A binder for this site on the DNA-packaging protein from Oscillospiraceae faces a mixed chemical problem. The target's helices display a patch of leucine, methionine, alanine and valine, bordered by tyrosines and charged side chains. The binder has to cover the greasy surface while leaving the polar groups with either a partner or access to water.

Target sequence: MLTVQDLRAYLRLTSDKLDQEIQDTMDAAKLDLASAGMNDVDNALVDMAIKLYARWKFNYADKADQYRRDYQELKAALALVYPQGEEDQNV

Starting design, a 65-residue minibinder: SLILEALEKIKKIFLRFVAQEAEDEGLSEFARRFIEEAAKQMEKFFKKALKALREEEEEEEEEEE

Predicted structure:
């Protein structure tokens, strides 16, 4: 499960001063991924998408365009494969 | 198939993700664990896609001589 602390480290931040903005960004990514059909926070590839989204929104290393492209392509690809990964979690 | 094309895109993005982590600071233990978990999820998706393609090939072989 991805946490605000995980994203803070991924963004290479050493203080908690931006943790609220990180939380808001993580929430926005989860909503966007949920609209594409991905609600499982235990999927590491979904977590990778959230990480890419955060670096995009924080313009990490001045590479926001690269992270945006990777996020958007990853989201679209995951939407096609995600239902197959979820079939093993029946009620 | 569209699913195999999607998996190749995920793999390409994953490899770029790994390369950036290694370039930025080297692979920390936390980054390695995350990469291992993501690779396991990719393997799961690939296994399911290959199984579906194998079933599709069996159907085509029955129709074609």
């Amino acid at each position: 499960m991805l946490t605000v602390q995980d994203l803070r480290a991924y963004l290479r931040l050493t203080s908690d001063k931006l943790d609220q903005e990180i939380q808001d960004t993580m929430d926005a990514a989860k909503l966007d991924l949920a609209s594409a059909g991905m609600n499982d926070v235990d999927n590491a590839l979904v977590d990778m998408a959230i990480k890419l989204y955060a670096r995009w929104k924080f313009n990490y290393a001045d590479k926001a365009d690269q992270y945006r492209r990777d996020y958007q392509e990853l989201k679209a690809a995951l939407a096609l494969v995600y239902p197959q990964g979820e079939e093993d979690q029946n009620v | 198939s569209l699913i195999l094309e999607a998996l190749e895109k995920i793999k390409k993005i994953f490899l770029r993700f790994v390369a950036q982590e290694a370039e930025d600071e080297g692979l920390s233990e936390f980054a390695r664990r995350f990469i291992e978990e993501a690779a396991k999820q990719m393997e799961k998706f690939f296994k399911k896609a290959l199984k579906a393609l194998r079933e599709e090939e069996e159907e085509e072989e029955e129709e074609e001589e």

All structures and effects on binding here are computed, so they are plausible estimates and not measurements.

In the starting model, the binder's first helix lays Ile10, Ile13, Phe14 and Phe17 across a surface that includes target Leu45, Met48 and Leu74. Binder Glu21, Asp24 and Glu25, where that helix gives way to a loop, face target Arg12 and Arg55. The binder's second helix adds contacts through Phe34, Gln41, Met42 and Phe45, among others. Every edit is made in the binder, and each variant is compared with the current lead, initially the starting design.

## Variant 1

Is the variant with leucine in place of Ile13, threonine in place of Ala38 and phenylalanine in place of Lys44 predicted to strengthen or weaken binding? It is predicted to weaken it greatly.

In the current lead, binder Ile13 rests against target Asp70, Glu73 and Leu74, binder Ala38 grazes target Ala44 and Leu45, and binder Lys44 forms a salt bridge with target Asp88. Phenylalanine cannot keep that bridge, but the variant has no reliable placement, so the cause stays open.

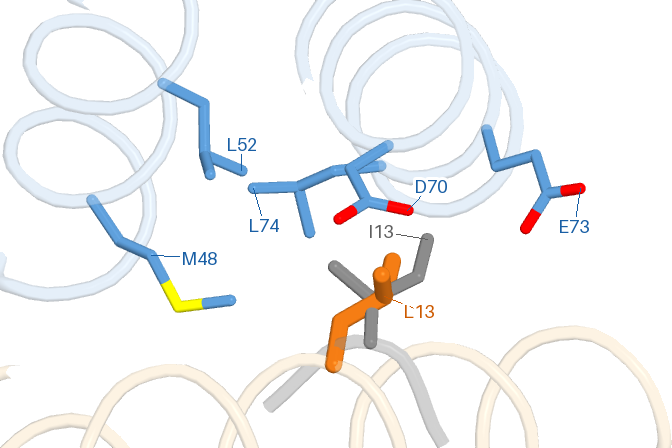
Leucine in place of binder Ile13 near target Asp70, Glu73 and Leu74, with the old side chain gray, the new one orange and target residues blue. Here and below, any dashes link polar atoms that lie close in one sampled model; the text follows the consensus of the predictions, so the two can differ.

## Variant 2

Aspartate in place of Glu21, glutamate in place of Asp24 and glutamine in place of Glu25: keep or toss? Toss; predicted binding worsens.

The shorter binder Asp21 loses the salt bridges to target Arg12 and Arg55, and neutral binder Gln25 lets go of target Arg12. Binder Glu24 still pairs with target Arg55, while binder Phe34 slips off target Asp47 and Lys51. The reach of these acids probably matters along with their charge.

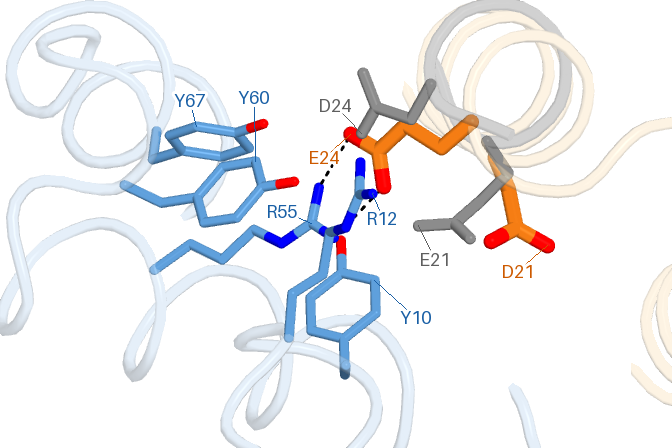
Glutamate in place of binder Asp24 and aspartate in place of binder Glu21, near target Tyr10, Arg12, Arg55 and Tyr60.

## Variant 3

Would ordering methionine in place of Ile13, tyrosine in place of Gln20 and tryptophan in place of Phe34 give me a better binder? No, the prediction is a worse one.

Binder Met13 keeps the same neighbours, and binder Tyr20 trades a hydrogen bond with target Tyr67 for bonds with target Gln66 and Asp70. Binder Trp34 holds target Ala44 and Met48 but loses target Asp47 and Lys51, perhaps because the larger ring fits less well. The bridge from binder Lys48 to target Asp88 also disappears.

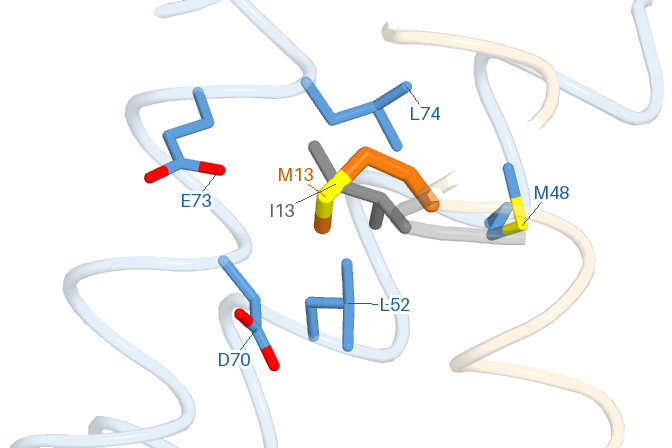
Methionine in place of binder Ile13, near target Asp70, Glu73 and Leu74.

## Variant 4

How does the variant with alanine in place of Arg16, methionine in place of Phe17 and glycine in place of Asp24 compare with the current lead? It is modelled to bind far more weakly.

No trustworthy complex emerges. The edits remove the charges that pair with target Asp70 and Arg55, along with the ring lying against target Tyr10, Met48 and Lys51. Any of these losses could contribute.

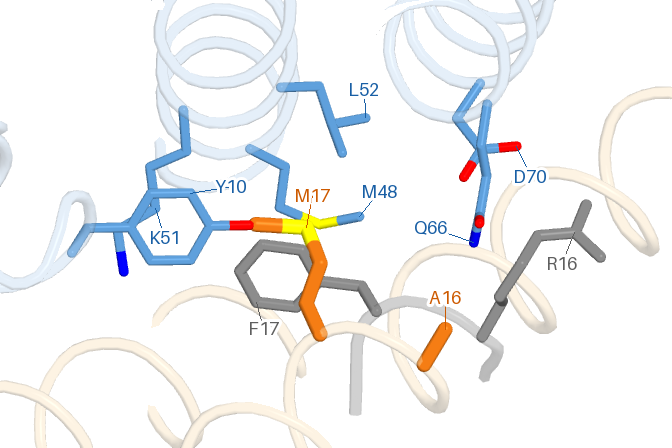
Methionine in place of binder Phe17 and alanine in place of binder Arg16, near target Tyr10, Met48, Lys51 and Asp70.

## Variant 5

Can I order tryptophan in place of Ile3, aspartate in place of Phe14 and glycine in place of Gln20 without losing binding? No, binding is expected to drop sharply.

Binder Ile3 only brushes the target in the current lead, whereas binder Phe14 covers target Met48 and binder Gln20 hydrogen-bonds to target Tyr67. The variant's position is uncertain. A charge beside methionine and a helix-loosening glycine are both plausible liabilities.

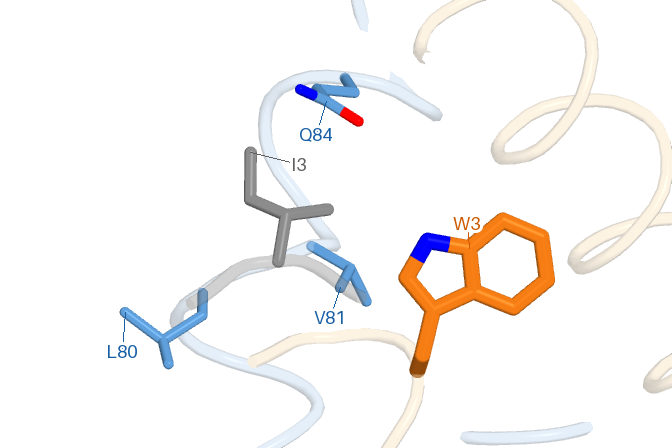
Tryptophan in place of binder Ile3, laid onto the earlier design's pose near target Leu80, Val81 and Gln84.

## Variant 6

Are glutamate in place of Arg16, asparagine in place of Phe17 and isoleucine in place of Lys48 predicted to strengthen or weaken binding? They are predicted to weaken it severely.

The binder finds no convincing seat. Binder Glu16 would probably repel target Asp70, which arginine attracts, and small, polar asparagine is an unlikely substitute for the ring on target Met48. Isoleucine also cannot pair with target Asp88.

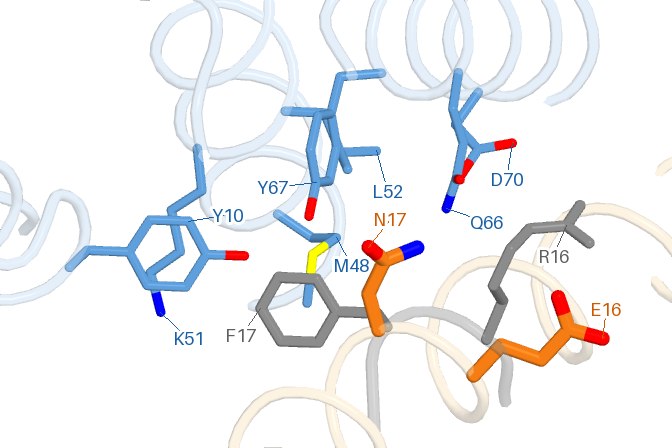
Asparagine in place of binder Phe17 and glutamate in place of binder Arg16, near target Tyr10, Met48, Lys51 and Asp70.

## Variant 7

Threonine in place of Lys9, isoleucine in place of Met42 and leucine in place of Phe45: keep or toss? Keep; predicted binding improves greatly, and this variant becomes the current lead.

Binder Thr9 settles against target Ala77, which the lysine hardly reaches. On the second helix, binder Ile42 stays on target Leu45, while binder Leu45 meets target Tyr82 instead of the phenylalanine's partners, target Leu45, Val81 and Gly85. More compact side chains may let the helices seat better, though no single edit can be credited. The gain comes despite losing the bridge from binder Lys48 to target Asp88.

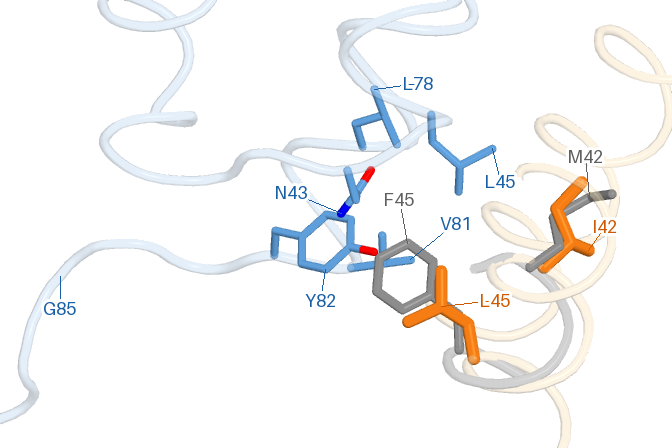
Leucine in place of binder Phe45 and isoleucine in place of binder Met42, near target Leu45, Val81 and Tyr82.

## Variant 8

Would ordering aspartate in place of Phe14, glutamine in place of Glu21 and alanine in place of Asp24 give me a better binder? No, a far worse one is predicted.

In the current lead, binder Glu21 and Asp24 each pair with target Arg12 and Arg55. The edits neutralize those acids and put a charge where a ring covers target Met48. Either change could explain why the variant cannot be placed reliably.

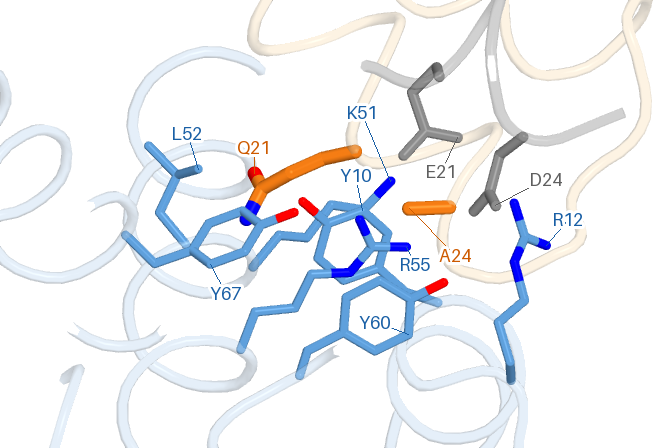
Glutamine in place of binder Glu21 and alanine in place of binder Asp24, laid onto the earlier design's pose near target Arg12, Arg55 and Tyr60.

## Variant 9

How does the variant with phenylalanine in place of Ile10, tryptophan in place of Ile13 and tyrosine in place of Glu21 compare with the current lead? Its computed binding is much weaker.

The binder's original isoleucines sit against the target helix bearing Leu74, where large rings may not fit. Tyrosine also gives up the salt bridges to target Arg12 and Arg55. Without a dependable pose, crowding remains an inference.

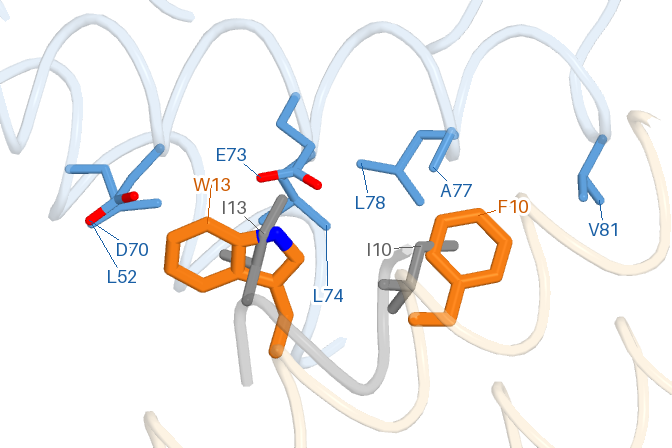
Phenylalanine in place of binder Ile10 and tryptophan in place of binder Ile13, near target Leu74, Ala77 and Leu78.

## Variant 10

Can I order leucine in place of Ile13, tyrosine in place of Asp24 and asparagine in place of Gln41 without losing binding? No, predicted binding falls steeply.

Binder Leu13 keeps the isoleucine's partners. Binder Tyr24, however, makes no lasting contact where aspartate engages target Arg12, Arg55 and Tyr60, and binder Glu21 loses target Arg55 too. The shorter binder Asn41 retains target Leu45 but drops target Asn43 and Tyr82. The thinning of polar contacts is a likely cause.

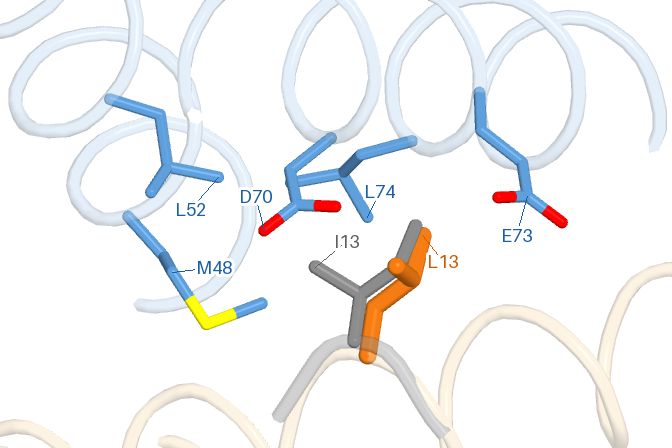
Leucine in place of binder Ile13, near target Asp70, Glu73 and Leu74.

## Variant 11

Are aspartate in place of Arg16 and leucine in place of both Phe17 and Phe34 predicted to strengthen or weaken binding? They are predicted to weaken it.

Binder Asp16 loses the bridge to target Asp70. Binder Leu17 keeps target Met48 but not target Tyr10, Lys51 or Leu52, and binder Leu34 only skims the surface. Binder Glu21 switches from target Arg55 to target Lys51. Leucine is hydrophobic, but it seems too small to cover what the rings cover.

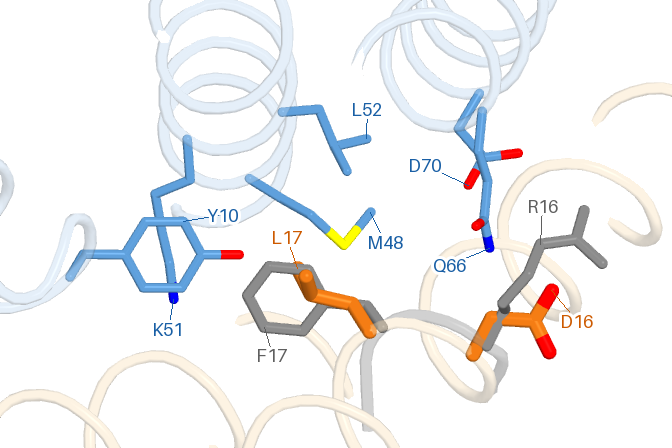
Leucine in place of binder Phe17 and aspartate in place of binder Arg16, near target Tyr10, Met48, Lys51 and Asp70.

## Variant 12

Valine in place of Leu2, glutamine in place of Asp24 and isoleucine in place of Phe34: keep or toss? Toss; modelled binding becomes much worse.

Binder Val2 makes firmer contact with target Leu80, but binder Gln24 offers just a hydrogen bond to target Arg55 where aspartate makes salt bridges. Binder Ile34 scarcely reaches target Ala44 and leaves target Asp47, Met48 and Lys51. These losses presumably outweigh the added packing.

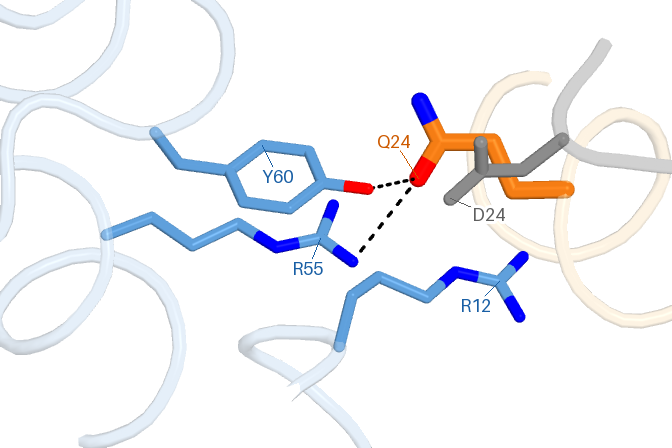
Glutamine in place of binder Asp24, near target Arg12, Arg55 and Tyr60.

## Variant 13

Would ordering phenylalanine in place of Thr9, aspartate in place of Phe34 and serine in place of Gln41 give me a better binder? No, it is expected to be much worse.

Binder Asp34 gains a hydrogen bond to target Tyr10 and a salt bridge to target Lys51, but gives up the ring's packing. Binder Phe9 only grazes target Ala77, and binder Ser41 loses target Asn43 and Tyr82. The new polar bonds apparently cannot repay the combined losses.

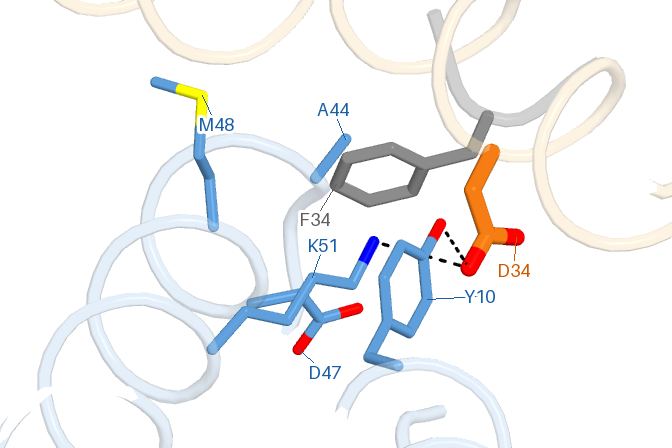
Aspartate in place of binder Phe34, near target Tyr10, Met48 and Lys51.

## Variant 14

How does the variant with valine in place of Ile3, tyrosine in place of Ile10 and histidine in place of Phe34 compare with the current lead? It is predicted to bind far more weakly.

In the current lead, binder Ile3 touches target Leu80, and binder Ile10 nestles among target Leu45, Leu74, Ala77, Leu78 and Val81. Tyrosine may be too bulky and polar there, and histidine may cover target Met48 poorly. The variant's placement is too uncertain to confirm either idea.

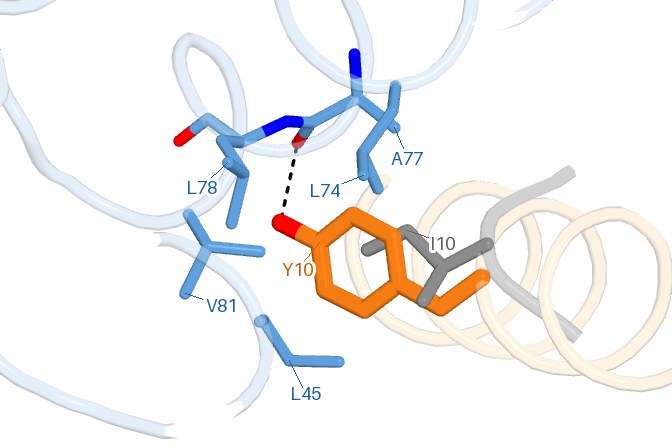
Tyrosine in place of binder Ile10, near target Leu45, Leu74, Ala77, Leu78 and Val81.

## Variant 15

Can I order lysine in place of Ile13, methionine in place of Phe14 and tyrosine in place of Phe17 without losing binding? No, a large drop is predicted.

No clear docking arrangement results. Lysine could suit target Asp70 and Glu73, but it replaces a side chain that also covers target Leu74. Around target Met48, one binder ring disappears and another gains a hydroxyl that may be costly to bury.

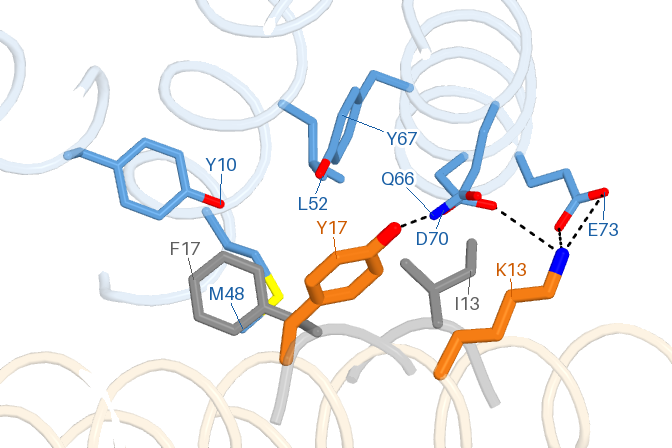
Tyrosine in place of binder Phe17 and lysine in place of binder Ile13, near target Tyr10, Met48, Asp70 and Glu73.

## Variant 16

Are asparagine in place of Phe14, leucine in place of Phe17 and asparagine in place of Glu21 predicted to strengthen or weaken binding? They are predicted to weaken it by a wide margin.

The binder's first helix loses its rings over target Met48 and its acid facing target Arg12 and Arg55. Removing packing and charge pairing together may be why no credible complex forms in the model.

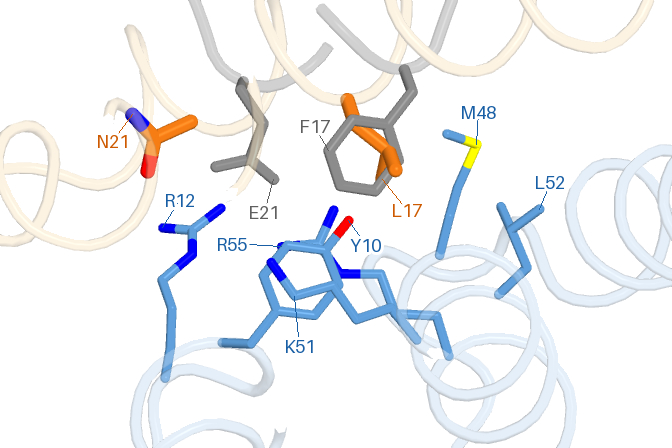
Leucine in place of binder Phe17 and asparagine in place of binder Glu21, near target Tyr10, Arg12, Met48 and Arg55.

## Variant 17

Asparagine in place of Glu25, valine in place of Ala38 and asparagine in place of Glu65: keep or toss? Keep; predicted binding improves, and all three edits pass into the current lead.

Binder Val38, on the second helix, presses against target Ala44, Leu45 and Met48, where alanine hardly reaches the surface. Binder positions 25 and 65 have no lasting target contact just before or after these edits. Valine filling a small hydrophobic gap is a reasonable reading, although that edit is not tested alone.

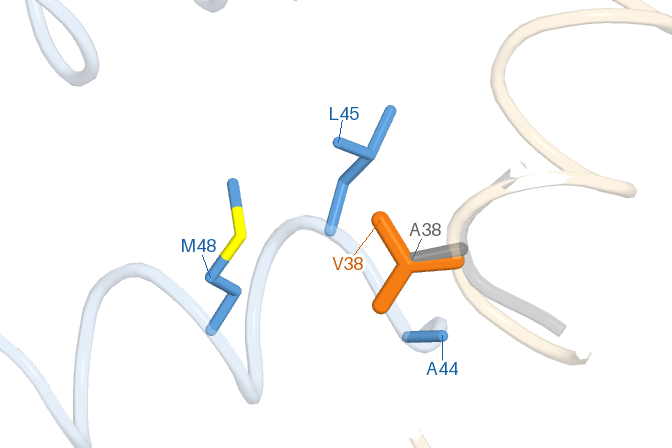
Valine in place of binder Ala38, near target Ala44, Leu45 and Met48.

## Variant 18

Would ordering alanine in place of Glu5, isoleucine in place of Gln20 and lysine in place of Ala52 give me a better binder? No, a roughly equivalent one is predicted, so the current lead stays.

Binder position 5 remains out of steady contact, and binder Lys52 just brushes target Asn90. Binder Ile20 touches target Tyr67 more lightly than glutamine does, and binder Glu21 stops leaning on target Tyr10. Those contacts appear to matter little in this setting.

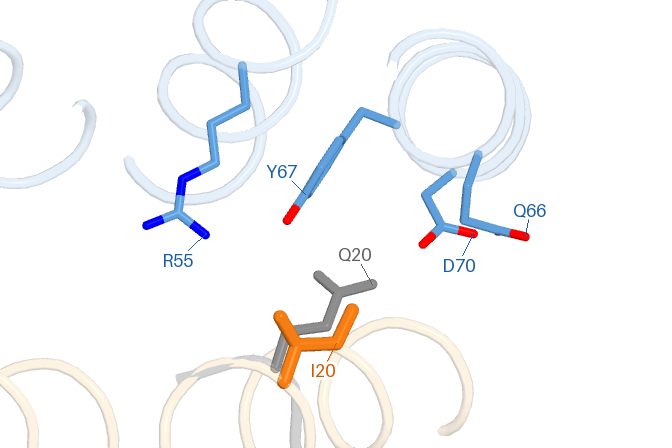
Isoleucine in place of binder Gln20, near target Arg55 and Tyr67.

## The resulting design

The best design overall is variant 17, predicted to bind far better than the start. It carries threonine in place of Lys9, asparagine in place of Glu25, valine in place of Ala38, isoleucine in place of Met42, leucine in place of Phe45 and asparagine in place of Glu65, and its interface is modelled with confidence.

Final sequence: SLILEALETIKKIFLRFVAQEAEDNGLSEFARRFIEEVAKQIEKLFKKALKALREEEEEEEEEEN

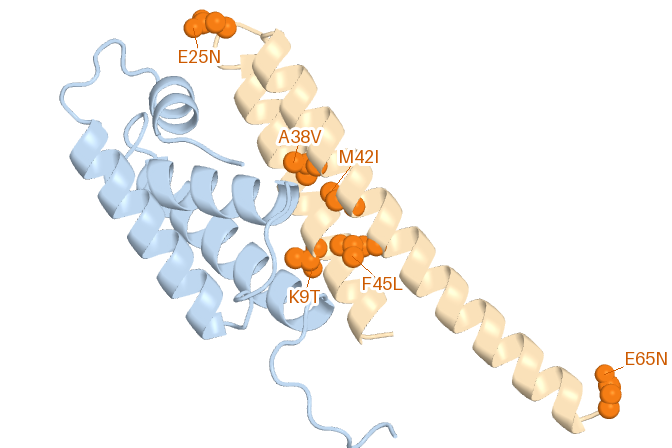
The whole final complex, with the target pale blue, the binder pale orange and the side chains that differ from the start as orange spheres.

## What this target wants

The predictions favor a hydrophobic core of closely matched sizes. On the binder, that means isoleucine at positions 10 and 13 against the target helix bearing Leu74, and phenylalanine at positions 14, 17 and 34 around target Met48. Beside this core they favor compact side chains: binder Thr9 on target Ala77, binder Val38 and Ile42 on target Leu45, and binder Leu45 on target Tyr82.

At the polar border, they favor binder Arg16 opposite target Asp70, binder Glu21 and Asp24 opposite target Arg55, and binder Gln41 reaching target Asn43. Binder positions 5, 20 and 52 look more forgiving, and the bridge from binder Lys48 to target Asp88 appears dispensable.

Because the edits come in groups, each single-position preference is an inference. Taken together, the predictions argue against large rings at binder positions 10 and 13, against smaller or more polar replacements for the core phenylalanines, and against neutralizing or reversing the binder's charges at positions 16, 21 and 24.